Interviewer: An arginine sits on a helix in the middle of this site, among leucines, valines and glutamates. The target is heptaprenyl pyrophosphate synthase subunit A from Macrococcus: MSFYERFLNDIDQLKKRYPFFEMIQVNQDILAQTKLLDLDDQTKCAILAIDTSMRMQDMVDDSNKDRYVLSTDLLSALFYRYLASPFQQTQYQVLTECVARQNELKQLYSQSNDPVVKEKIDNIFVTPFMA

The starting nanobody is: QVQLQESGGGLVQAGGSLRLSCAASGRGFSLLDMGWFRQAPGKEREFVATVLSLDGSIVYADFVKGRFTLSRDNAKNMVYLQMNSLKPEDTAVYYCGADYGYTLRVSVSSYDYWGQGTQVTVSS

How do they meet?

Designer: Every structure and binding outcome here comes from computation, not measurement. Numbering is sequential along each chain, without an antibody scheme. The arginine is target Arg101, hydrogen-bonded by nanobody Ser53 and the Leu31 backbone. The nanobody's CDR3 covers hydrophobic patches and forms salt bridges to target Lys120.

Interviewer: What does p.Ser53Thr/p.Tyr102Gly do?

Designer: It is predicted to improve binding and becomes the incumbent. In CDR2, Thr53 keeps the hydrogen bond to target Arg101 and adds a backbone one. In CDR3, Gly102 gives up the tyrosine's packing against target Val94 and Pro128, while nanobody Leu54 gains contact with that proline. Neither mutation can be credited alone.

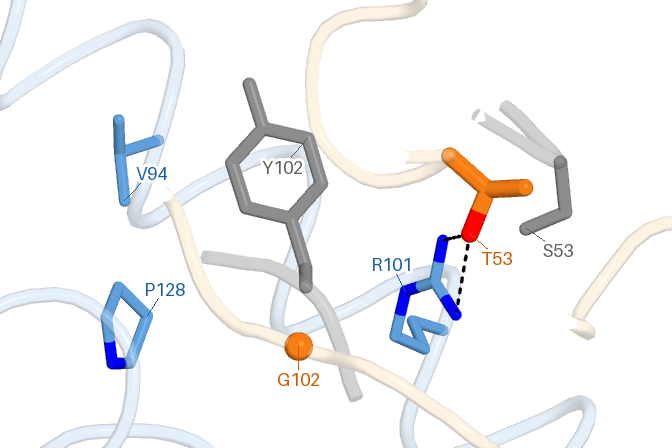
The p.Ser53Thr/p.Tyr102Gly sites near target Val94, Arg101 and Pro128, with old side chains gray, new ones orange and target residues blue. These views use one predicted model apiece and draw its polar contacts as dashes; the discussion ignores those that don't recur across predictions.

Interviewer: And p.Asp99Ala/p.Tyr100Arg, in CDR3?

Designer: The mutant ranks far lower, with no reliable binding mode. It removes a salt bridge to target Lys120 and a ring resting on target Leu105, Leu108 and Val117. Arginine probably suits that greasy patch poorly, though either change could be responsible.

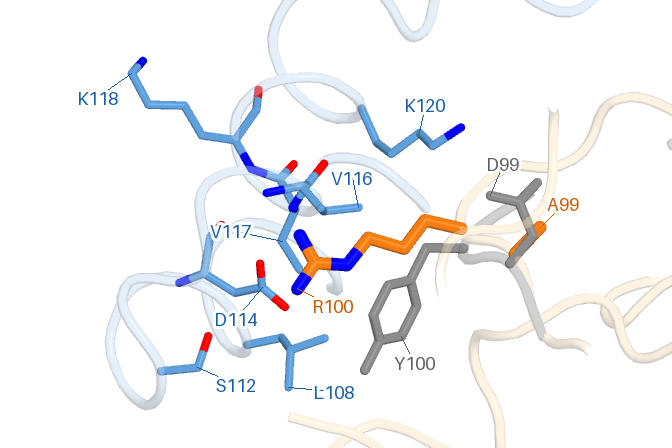
Mutant p.Asp99Ala/p.Tyr100Arg overlaid on the earlier pose, near target Leu108, Val117 and Lys120.

Interviewer: What about p.Gly101Val?

Designer: The predicted effect is positive, so it is carried forward. This CDR3 glycine hardly reaches the target. Valine nestles against target Lys120, Ile124, Thr127 and Pro128, and its backbone hydrogen-bonds to the lysine. It apparently fills a vacant, largely nonpolar space.

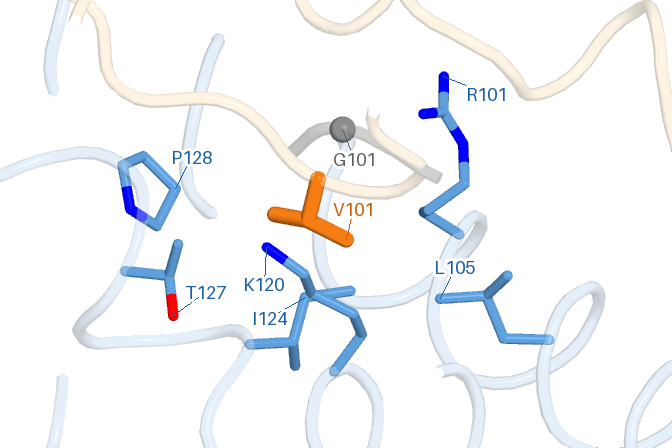
Mutation p.Gly101Val among target Lys120, Ile124, Thr127 and Pro128.

Interviewer: How does p.Asp55His fare?

Designer: It is predicted to be strongly deleterious, and the complex cannot be placed with confidence. The CDR2 aspartate only grazes target Gln93, so its contacts don't explain this.

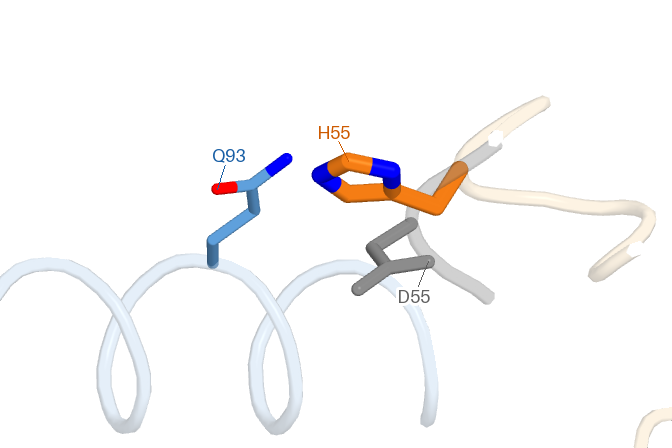
Mutation p.Asp55His superimposed on the earlier pose, beside target Gln93.

Interviewer: And p.Gly102Thr?

Designer: That ranks much lower, without a dependable pose. Gly102 merely brushes target Thr127 and Pro128. The start accommodates tyrosine here, so size alone is an unlikely explanation; the loop may now need glycine's flexibility.

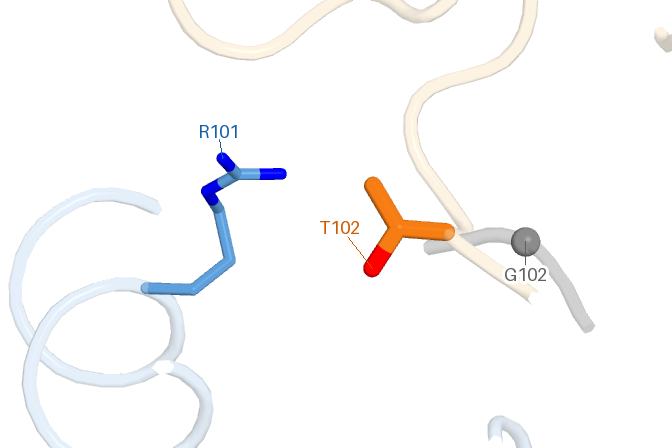
Mutation p.Gly102Thr near target Arg101.

Interviewer: What happens with p.Leu54His?

Designer: It is predicted to impair binding severely, leaving the pose uncertain. Leucine lies against target Glu97, Cys98, Arg101 and Pro128, and a more polar imidazole probably replaces that packing badly.

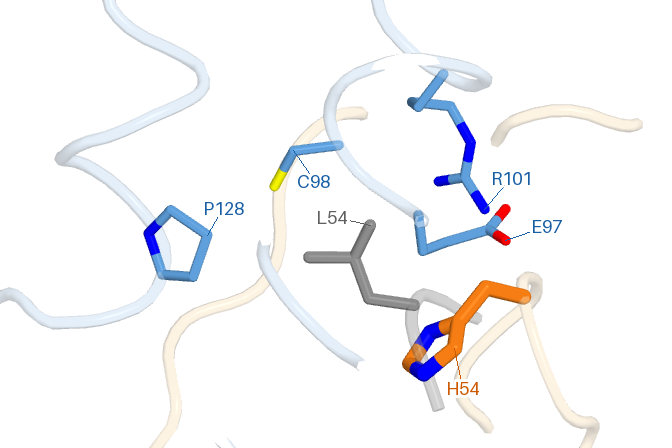
Mutation p.Leu54His on the earlier pose, with target Glu97, Cys98, Arg101 and Pro128.

Interviewer: Take p.Tyr100His/p.Ser110Tyr.

Designer: The predicted effect is strongly negative, and no convincing complex emerges. Histidine offers less hydrophobic surface to the target's leucines, while a bulky residue at 110 might disturb that position's backbone bond to target Lys120. The two effects cannot be separated.

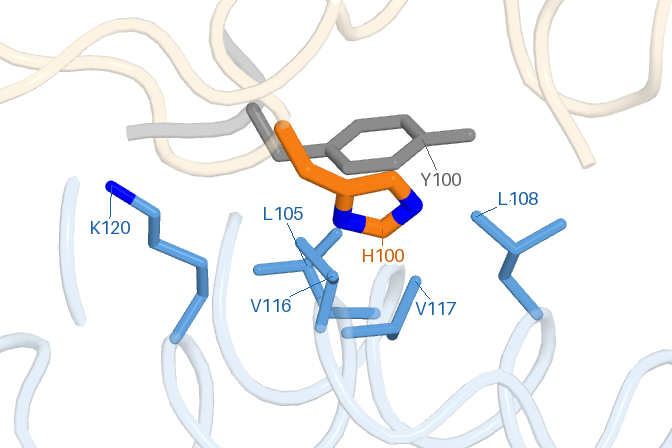
Mutation p.Tyr100His overlaid on the earlier pose, near target Leu105, Leu108 and Val117.

Interviewer: And p.Thr103His, in CDR3?

Designer: It ranks lower. Threonine rests on target Met130, whereas histidine packs against target Thr127 and hydrogen-bonds to its backbone. Nanobody Val101 and Ser110 both lose their backbone bonds to target Lys120, which may outweigh the gain.

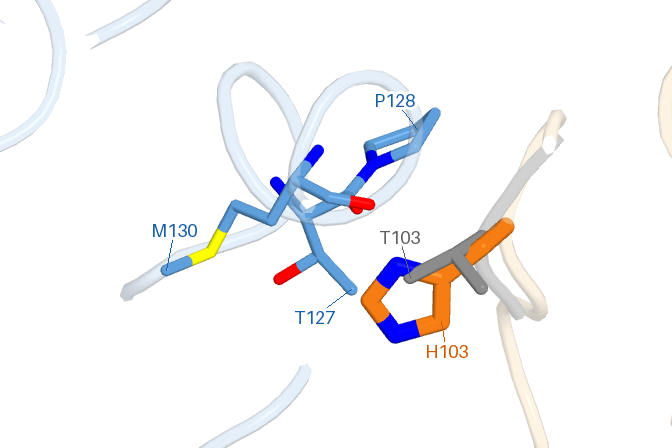
Mutation p.Thr103His beside target Thr127, Pro128 and Met130.

Interviewer: What does p.Asp112Asn do?

Designer: It is predicted to be neutral, and the incumbent stays. Asparagine retains this CDR3 position's packing on target Val116 but loses the salt bridge to Lys120. That charge pair seems dispensable here.

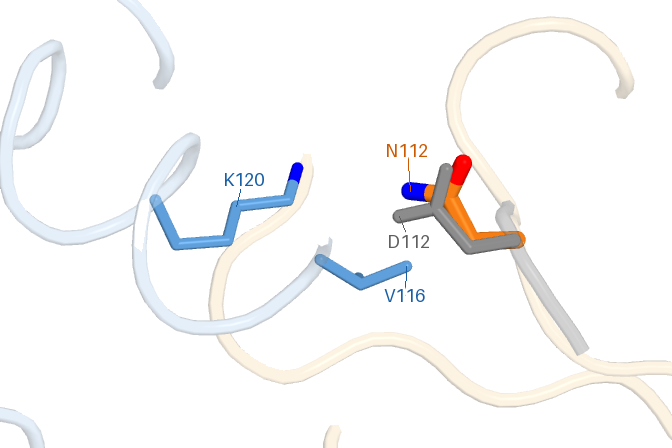
Mutation p.Asp112Asn with target Val116 and Lys120.

Interviewer: And p.Leu54Lys/p.Asp55His/p.Gly102Tyr?

Designer: This mutant falls far lower in rank and has no trustworthy pose. Lysine replaces Leu54's hydrophobic packing with a positive charge near target Arg101, and tyrosine restores bulk at 102. But His55 alone already ranks far lower, so blame is unclear.

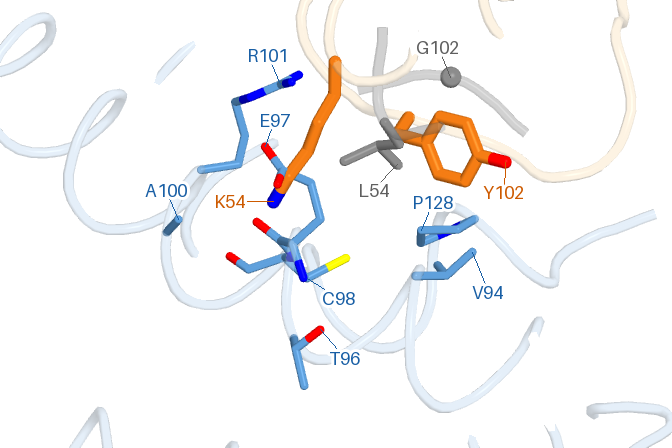
Mutations p.Leu54Lys and p.Gly102Tyr on the earlier pose, near target Val94, Glu97, Arg101 and Pro128.

Interviewer: How about p.Tyr100Trp/p.Thr103Gln?

Designer: Binding is predicted to be greatly impaired, and the placement is unreliable. Tryptophan may be too large for tyrosine's seat on the target leucines, or glutamine may disrupt the contact with target Met130.

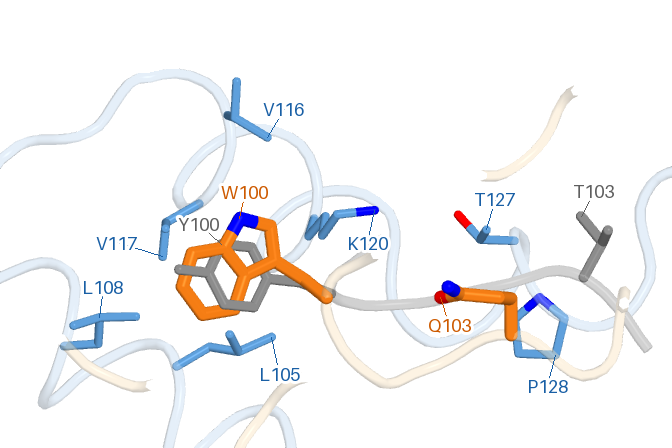
Mutant p.Tyr100Trp/p.Thr103Gln near target Leu105, Leu108, Thr127 and Pro128.

Interviewer: And p.Leu54Phe?

Designer: It is predicted to be beneficial and becomes the incumbent. Phenylalanine keeps contact with target Glu97, Cys98 and Pro128, trades Arg101 for Val94, and adds a backbone hydrogen bond to Gln93. A larger nonpolar side chain seems to suit this patch. Elsewhere, nanobody Asp33 gains a salt bridge to target Arg101, while Asp99 loses its bridge to Lys120.

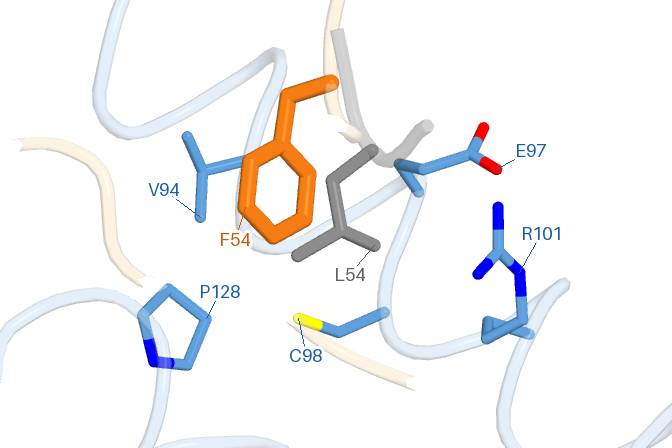
Mutation p.Leu54Phe among target Val94, Glu97, Cys98, Arg101 and Pro128.

Interviewer: What about p.Gly28Ala/p.Asp55His?

Designer: The pair ranks far lower, with no credible binding mode. Gly28, in CDR1, just skims target Leu108, and Asp55 skims target Gln93, so lost contacts explain little.

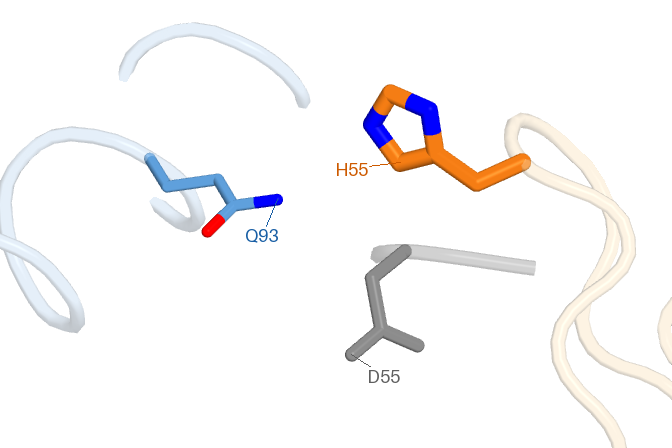
Mutation p.Asp55His laid over the earlier pose, next to target Gln93.

Interviewer: And p.Gly28Ala alone?

Designer: Its predicted effect is strongly negative. Alanine does pack on target Leu108, but nanobody Arg27 loses contact with that leucine and with target Ser112, and the Asp33 salt bridge disappears. Even a methyl group may be enough to reposition CDR1.

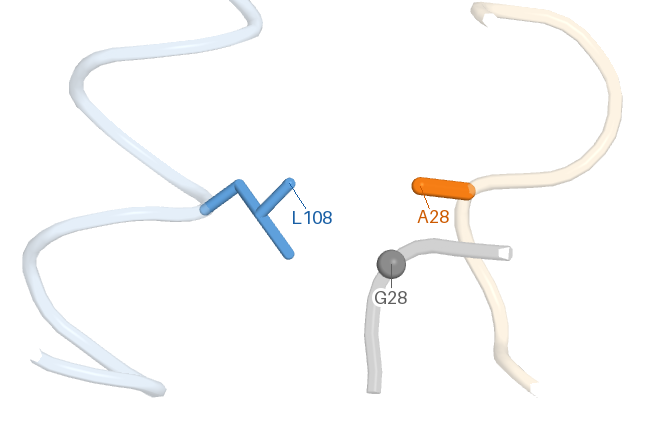
Mutation p.Gly28Ala beside target Leu108.

Interviewer: What of p.Phe54Leu/p.Asp55His/p.Asp99Thr?

Designer: It ranks higher and takes over as incumbent. Leu54 resumes its earlier packing, and His55 only grazes target Gln93. Thr99 hydrogen-bonds to target Lys120, which the aspartate scarcely reaches in the Phe54 design. This mutant differs from the earlier p.Asp55His mutant only by Thr99, so threonine appears to make that histidine acceptable.

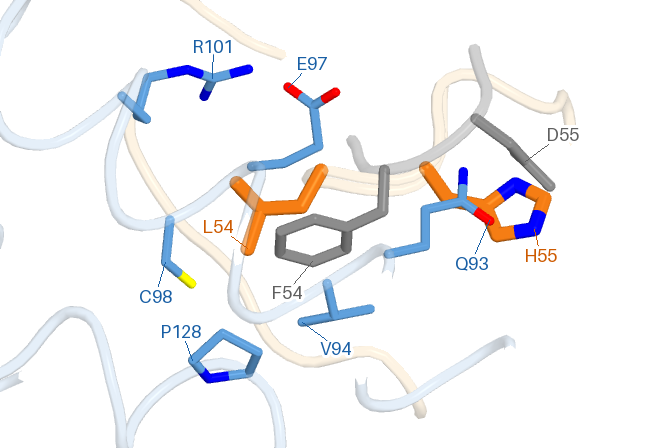
Mutations p.Phe54Leu and p.Asp55His near target Gln93, Glu97, Cys98 and Pro128.

Interviewer: And p.Leu31His, in CDR1?

Designer: The prediction is neutral, so leucine stays. It packs against target Glu104 and Leu108, whereas histidine hydrogen-bonds to Glu104 and engages Arg101 through packing and a backbone bond. Polar contacts seem to compensate for the lost hydrophobic ones.

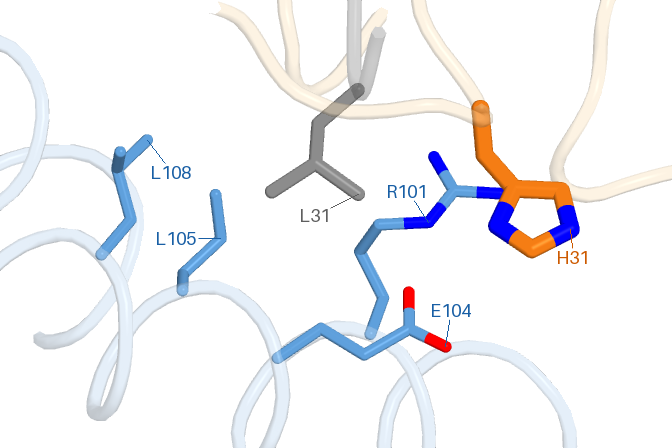
Mutation p.Leu31His with target Arg101, Glu104 and Leu108.

Interviewer: What does p.Val101Glu do?

Designer: It is predicted to impair binding markedly. Glutamate still touches target Ile124 and Thr127, but loses valine's contacts with Pro128 and Lys120 and forms no salt bridge with the lysine. Nanobody Leu104 also loses its packing on target Phe129. A charge is probably costly in this nonpolar space.

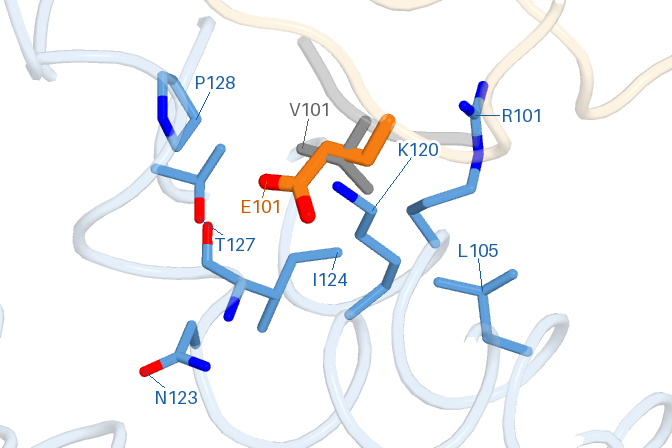
Mutation p.Val101Glu among target Lys120, Ile124, Thr127 and Pro128.

Interviewer: Which design comes out best overall?

Designer: It is p.Ser53Thr/p.Asp55His/p.Asp99Thr/p.Gly101Val/p.Tyr102Gly, which ranks far higher than the start and has a confidently predicted interface: QVQLQESGGGLVQAGGSLRLSCAASGRGFSLLDMGWFRQAPGKEREFVATVLTLHGSIVYADFVKGRFTLSRDNAKNMVYLQMNSLKPEDTAVYYCGATYVGTLRVSVSSYDYWGQGTQVTVSS

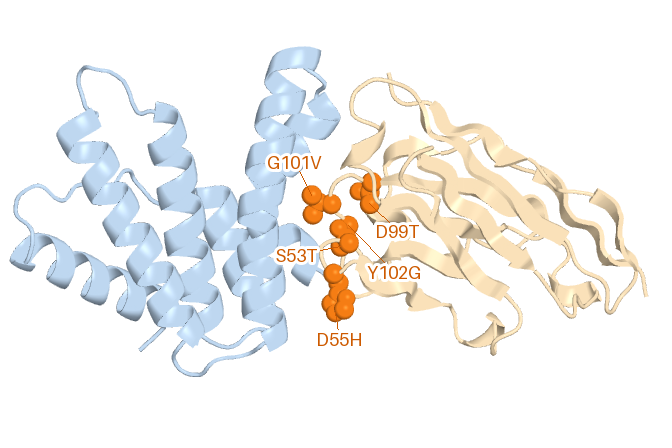
The final complex, with the target pale blue, the nanobody pale orange and side chains differing from the start as orange spheres.

Interviewer: So what does this target want from a binder?

Designer: The predictions favor hydrophobic packing edged with hydrogen bonds. On the nanobody, that means a compact nonpolar residue at 101 against target Ile124 and Pro128, and leucine or phenylalanine at 54 against target Cys98 and Pro128. Nanobody Tyr100 covers target Leu105, Leu108 and Val117, and Leu104 covers target Val94 and Phe129, though neither is mutated on its own.

Target Arg101 pairs with nanobody Asp33. Target Lys120 takes hydrogen bonds from nanobody Thr99 and the CDR3 backbone, and apparently does not require a charged partner at 99 or 112. Position 31 accepts leucine or histidine.

The predictions favor keeping glycine at nanobody positions 28 and 102, and avoiding glutamate at 101 and histidine at 54 or 103. His55 is tolerated only alongside Thr99, so a mutation has to be judged in the design that carries it.